The target was enoyl-(acyl carrier protein) reductase: MEKITASQLHKTFETNIYPYFYITKAALPYLNEGDAIINTSSVTAYRGSEHLADYASTKGAIVSFTRSLSSMLAKRKIRVNGVAPGPIWTPLIVASFDKVSDFGKDNPMERAGQPSEVGPAYVFLACEDSSYITGQFIHINGGELVGG

The starting design was a 94-residue minibinder: GPEEVIVGPYRVRRVPNLLDLVREAPDGSIPLFTIARRGREAIIIEPPKQELSDEAVERIIELVKEAPDPERQLRYLARIVSEDSIRRIREALR

Predicted structure:
Amino acid sequence: MEKITASQLHKTFETNIYPYFYITKAALPYLNEGDAIINTSSVTAYRGSEHLADYASTKGAIVSFTRSLSSMLAKRKIRVNGVAPGPIWTPLIVASFDKVSDFGKDNPMERAGQPSEVGPAYVFLACEDSSYITGQFIHINGGELVGG
Amino acid sequence: GPEEVIVGPYRVRRVPNLLDLVREAPDGSIPLFTIARRGREAIIIEPPKQELSDEAVERIIELVKEAPDPERQLRYLARIVSEDSIRRIREALR
């Protein structure tokens, strides 16, 4: 694990968690009954990360924020859920790592997922077929048993 | 008006068909959150587009060439990297 500077820590939180508060606060007056919010966390919120403790911590904050928001908005009949992806092949993975050959091979499915394998969860949580689901996260991670 | 507007450092865009959410990628390049309206459309909030180094461009070109659906990867990239970066990637794939 590399040392985390105060500047890096501030930037990571400013990028990953502060916007949830700012944008949600701005959006709340315009939300209507039947609207849904879907937040994005990560398997690292539940598993932790040996190398990215600051990133993983922001993803944990998103889980807690989602649960709090779902409780606050339940009486307005606005559902708030999230998706917790595991390793997903995106172009940014190449930019983030020197070695990508083993990316995603540690899970039971022995591969990383594709964005098309994550998107359907957002659609499901967005529509009425999930009408009794709020405060919950769908884990899409190739079989890692990390939920609590 | 336009499908995308800028609010502070973030890009806010409308997705008129919920099925287009299958294009979402979750790991820091995907929207911070999604507001689904009327069961039909979504409003997506995304971070600013990234400018890629020459090294990152070269590595991404290799991945796109070997992807099962290279054009899908290019469409995804166009949402998250700068116009200059995507132009450079497209040129290299010709």

At the centre of the site, binder strand 3 paired with the target strand A36–T40, beside the target helix bearing P19, Y20 and I23. Binder helix 1 lay against target V123 and A126, while helices 2 and 3 covered the target segment around P91. Every structure and outcome described here was computed, and none was measured.

## Trial 1: P26A

P26, in binder helix 1, only grazed target T40 and Y122. The predicted affinity with P26A exceeded that of the start, and this variant became the baseline for further mutations. A26 merely brushed target S116, but binder A25 and P31 gained packing on target G119 and Y122, while L18 and V22 each lost a contact. Removing the proline may have let the helix resettle.

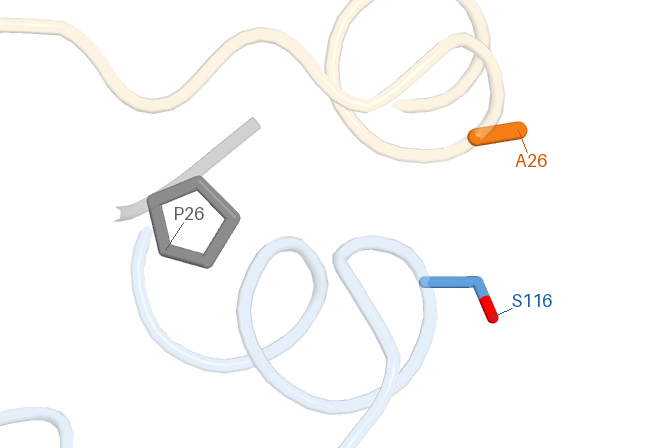
P26A beside target S116, with the old binder laid onto the new pose, the old side chain gray, the new one orange and target residues blue. Here and below, any dashes link polar atoms that lie close in one sampled model; some don't hold up in repeat predictions, and the text doesn't count them.

## Trial 2: R59I

R59, in binder helix 2, rested against target A95. The computed verdict on R59I was a loss. I59 hardly reached target V94, and binder R38 lost its salt bridge to target E128. A short, branched side chain probably lacked the reach this position needed.

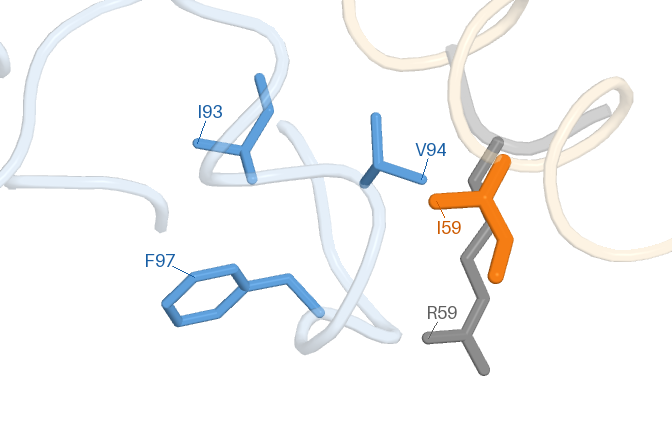
R59I with target I93, V94 and F97, the old binder laid onto the new pose.

## Trial 3: A25F/F33L

Binder A25 sat against target G119, and F33, in strand 3, contacted target P19, Y20, I23 and N39. The A25F/F33L mutant was expected to bind about as well as the baseline and was not kept. F25 added target Y122, whereas L33 retained only I23, so a gain and a loss may have cancelled.

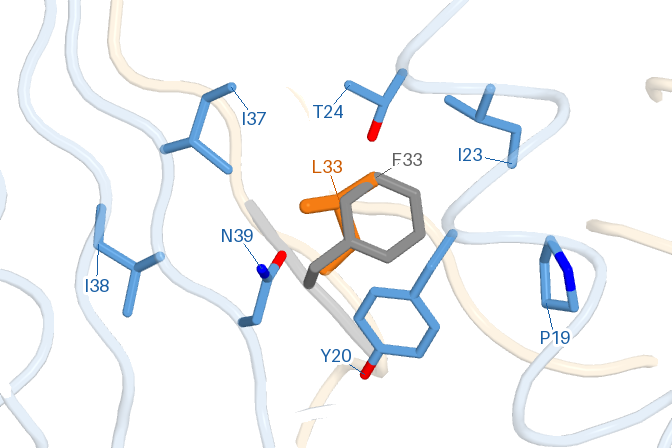
F33L among target P19, Y20, I23, T24, I37, I38 and N39.

## Trial 4: V81Y

V81, in a binder loop, lightly touched target L92. Introducing V81Y decreased the predicted affinity. The tyrosine only skimmed target P91 and L92, and binder T34 and R38 lost contacts elsewhere. The ring apparently added bulk without useful packing.

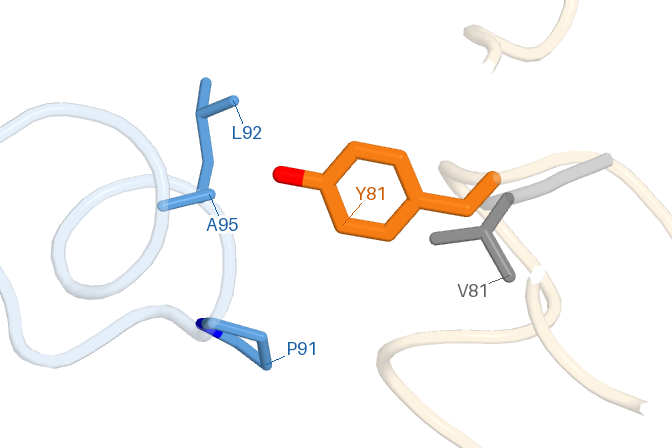
V81Y near target P91, L92 and A95.

## Trial 5: A25L/I80L

Binder A25 met target G119, and I80, in helix 3, met target P91. The modelled affinity conferred by A25L/I80L surpassed the baseline's, and both mutations were carried forward. L25 covered target G119 and Y122, L80 moved to target L92, and binder L63 and Q73 gained packing around target P91. Glycine leaves room for a larger partner, which plausibly suited L25, but neither mutation was tested alone.

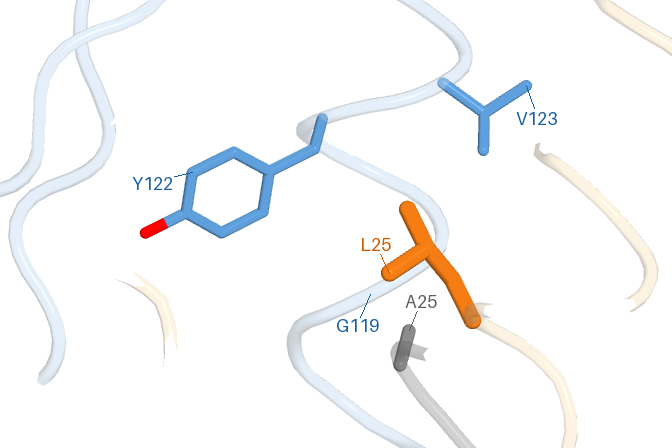
A25L with target G119, Y122 and V123.

## Trial 6: I60Y/P68Y

I60, in binder helix 2, lay against target P91 and A95, while loop residue P68 had no lasting contact. For I60Y/P68Y, the predicted verdict was a heavy loss. Y60 kept only P91, Y68 remained unengaged, and binder L63 and Q73 lost their hold on target P91. Y60 may have crowded its neighbours, although losing the loop proline could also have mattered.

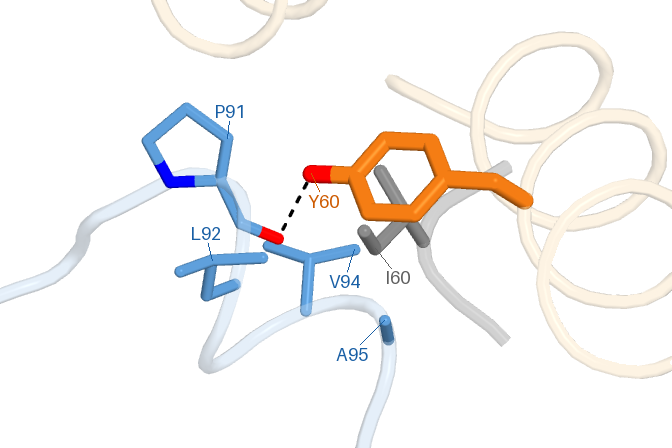
I60Y with target P91, L92, V94 and A95.

## Trial 7: D27E/L32Y

Binder D27, in helix 1, made no consistent contact, and L32, in strand 3, grazed target T40. The D27E/L32Y mutant was predicted to bind less avidly than the baseline. E27 found no partner either. Y32 formed a backbone hydrogen bond to T40, but binder L63 and Q73 lost packing on target W89 and P91, respectively. The local contacts did not explain the decline.

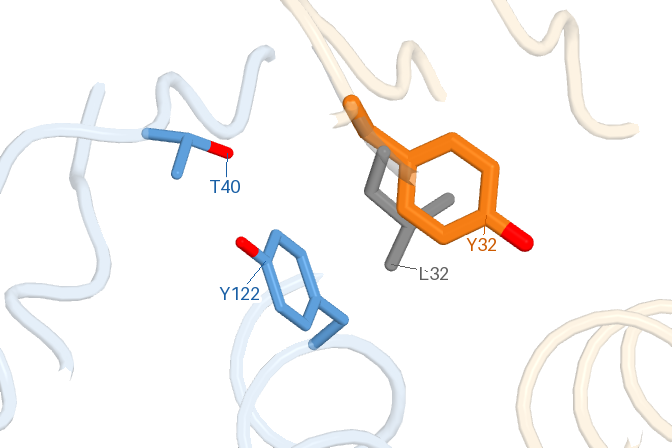
L32Y beside target T40 and Y122.

## Trial 8: Y10T/Q73W

Y10, in binder strand 2, spanned target P19 and I23, and Q73, in helix 3, touched target P91. Introducing Y10T/Q73W lowered the computed affinity. T10 reached only P19, W73 stayed on P91, and the pose shifted, with binder L63 losing target W89 and P91. Either the smaller threonine or the bulkier tryptophan could have unsettled the fit.

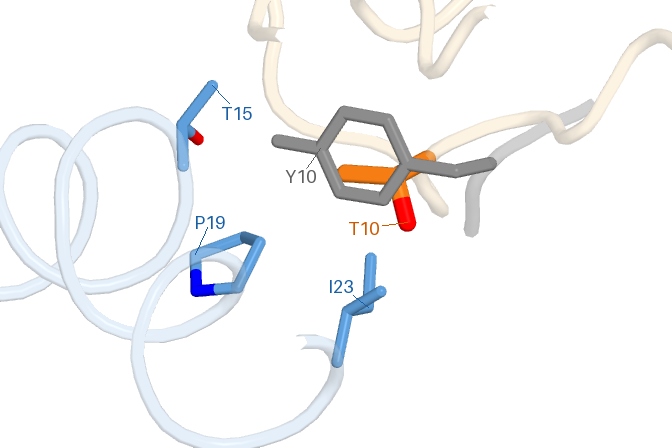
Y10T with target T15, P19 and I23.

## Trial 9: R37D/V64F

R37, in binder strand 3, brushed target D35, and V64, in helix 2, had no stable contact. The predicted affinity with R37D/V64F trailed the baseline's by a wide margin. D37 put a negative charge next to that of D35, while F64 reached target P91 and binder L63 lost it. Charge repulsion was a likely contributor, though it could not be separated from the effect of F64.

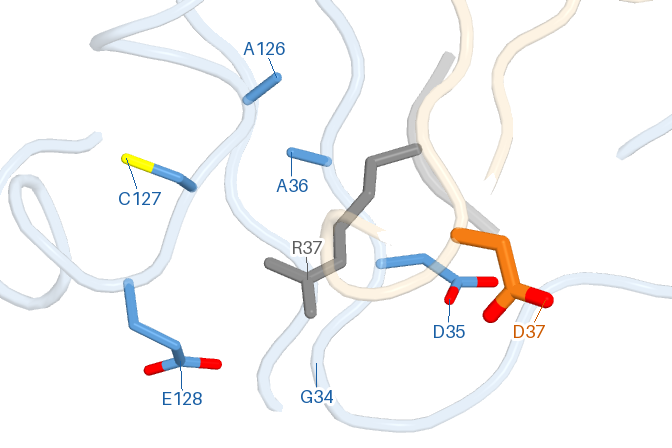
R37D among target G34, D35, A36, A126, C127 and E128.

## Trial 10: L63Y

L63, in binder helix 2, nestled against target W89, P91 and V94. The computed verdict on L63Y was neutral, and leucine stayed. Y63 preserved that packing and added a hydrogen bond to W89. The bond may only have repaid the cost of taking polar groups out of water.

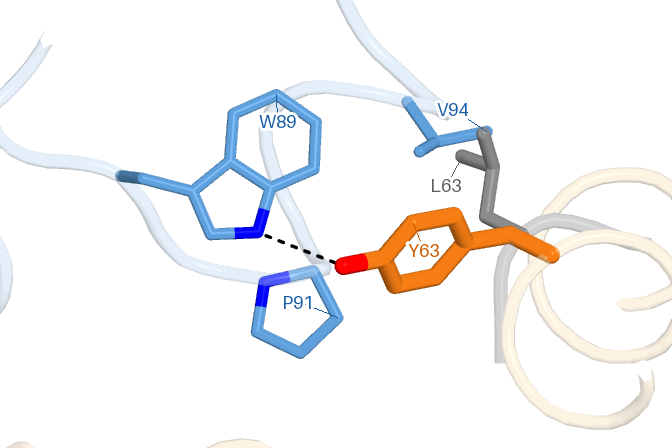
L63Y with target W89, P91 and V94, the old binder laid onto the new pose.

## Trial 11: V22S/Y76M

V22, in binder helix 1, leaned on target V123, while Y76, in helix 3, had no persistent contact in the baseline. The V22S/Y76M mutant was expected to bind more avidly and became the new baseline. S22 scarcely touched V123, but M76 fitted against target T90, P91 and P115. The flexible methionine plausibly reached a surface the rigid ring could not, although the gain belonged to the pair.

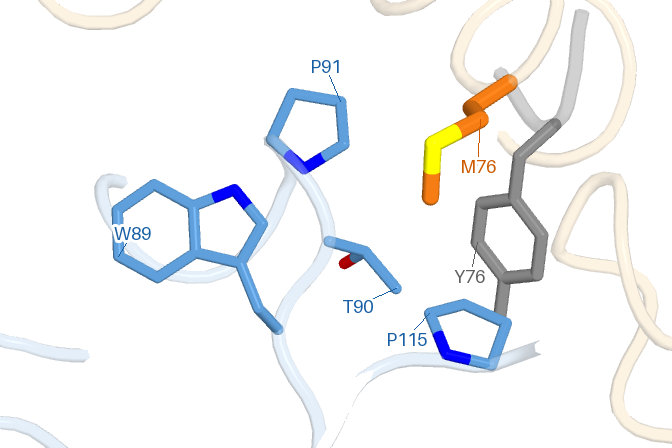
Y76M with target W89, T90, P91 and P115.

## Trial 12: F33V

Binder F33 still contacted target P19, Y20, I23 and N39. Introducing F33V increased the predicted affinity, and the mutation was kept. V33 held only Y20 and I23, and binder Y10 and L32 also lost contacts, though A56 gained target A95. Contacts alone did not account for the gain. Valine's preference for strand geometry may have steadied the pairing.

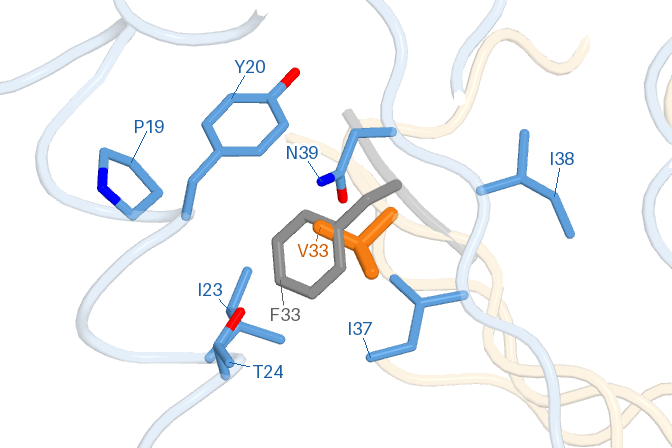
F33V among target P19, Y20, I23, T24, I37, I38 and N39.

## Trial 13: P31F/I45A

Binder loop residue P31 made a backbone hydrogen bond to target T40, and I45, in strand 4, rested on target I23. The modelled affinity with P31F/I45A fell short of the baseline's. F31 kept the bond, but A45 hardly reached I23, and binder L18 lost target C127. Thinner hydrophobic cover or a looser loop could have been responsible.

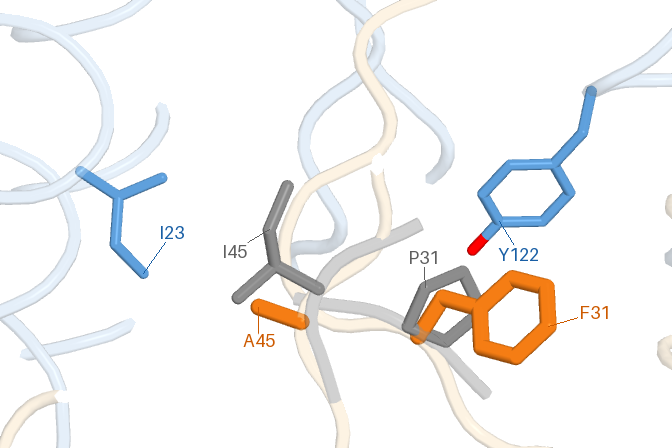
P31F/I45A with target I23 and Y122.

## Trial 14: S22I/L32F

Binder S22 skimmed target V123, while L32 lay against target Y20 and made backbone hydrogen bonds to Y20 and T40. The predicted verdict on S22I/L32F was a large loss. I22 gained packing on V123, but F32 lost Y20, retaining just a bond to T40, and binder P31 lost its own T40 bond. Despite new hydrogen bonds farther along the strand, the ring may have distorted this end of the pairing.

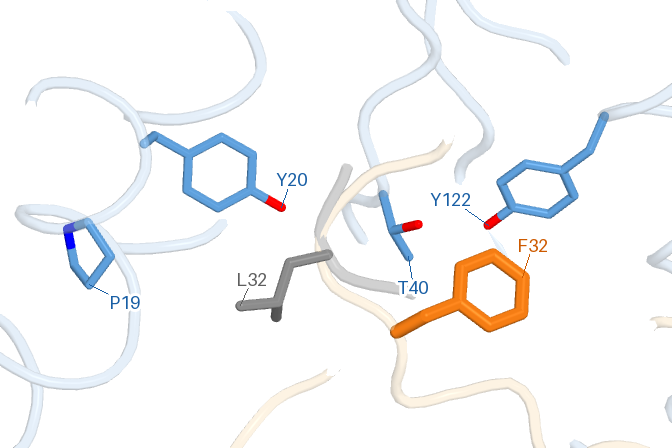
L32F with target P19, Y20, T40 and Y122.

## Trial 15: L32I/M76D

Binder L32 engaged target Y20 and T40, and M76 covered target T90, P91 and P115. The L32I/M76D mutant was predicted to bind far less avidly than the baseline. I32 reproduced the leucine's contacts, whereas D76 only grazed P91. This pointed to a short, charged side chain on a largely nonpolar patch as the likelier cause, without clearing L32I.

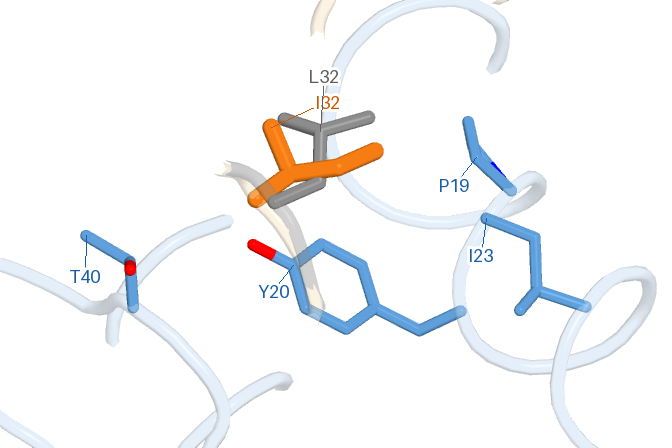
L32I with target P19, Y20, I23 and T40.

## Trial 16: M76L

Binder M76, which bridged target T90, P91 and P115, was next changed alone. Introducing M76L reduced the computed affinity. L76 kept only P91, and binder A56 lost target A95. Hydrophobicity was apparently not enough without methionine's longer, unbranched reach.

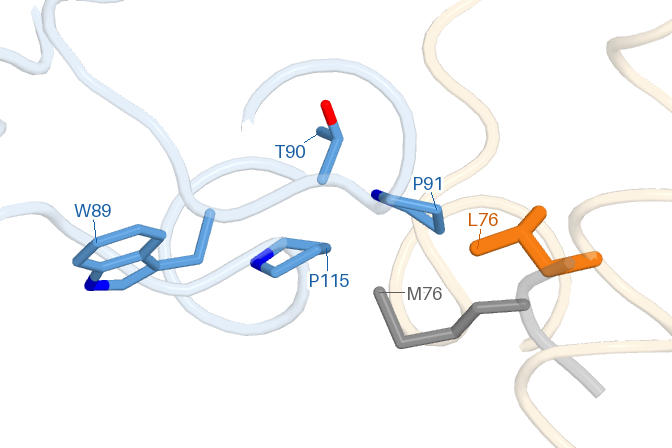
M76L with target W89, T90, P91 and P115.

## Trial 17: V33P

Binder V33 sat against target Y20 and I23. The predicted affinity conferred by V33P trailed that of the baseline. P33 kept both contacts, and binder Y10, L21 and P31 even gained packing, so contacts offered no explanation. Proline restricts the backbone and lacks an amide hydrogen, which probably suited the strand poorly.

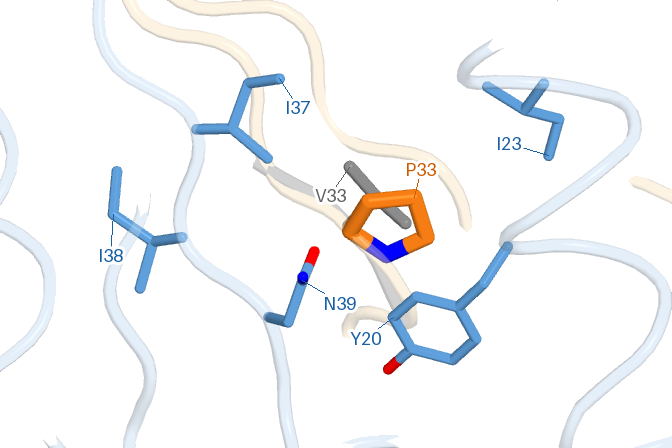
V33P with target Y20, I23, I37, I38 and N39.

## The final design

The best design came from trial 12, carried V22S/A25L/P26A/F33V/Y76M/I80L, and was predicted to bind far better than the start, through a confidently modelled interface: GPEEVIVGPYRVRRVPNLLDLSRELADGSIPLVTIARRGREAIIIEPPKQELSDEAVERIIELVKEAPDPERQLRMLARLVSEDSIRRIREALR

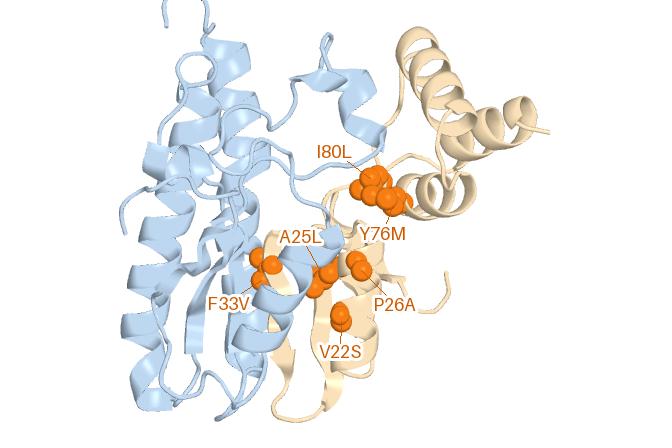
The final complex, with the target pale blue, the binder pale orange and the side chains that differ from the start as orange spheres.

## What the target wanted from a binder

The predictions favored a strand whose backbone at binder positions 32, 34 and 36 paired with target T40, I38 and A36. Valine at 33 suited target Y20 and I23 better than phenylalanine or proline, with binder Y10 and I45 covering the same helix. Leucine stayed at 32, and arginines at 37 and 59 formed salt bridges with target D35 and D98.

On the flanks, the favored side chains were mostly nonpolar and moderate in size: binder L25 against target G119 and Y122, and binder I60, L63, M76 and L80 over target W89–V94. Position 76 did best with methionine's reach, while 63 tolerated tyrosine.

The predictions argued directly against proline at 33, isoleucine at 59, leucine at 76 and tyrosine at 81. Less certainly, because the evidence came from paired mutations, they disfavored aspartate at 37 or 76, aromatic rings at 32, 60 or 64, and smaller side chains at 10 or 45.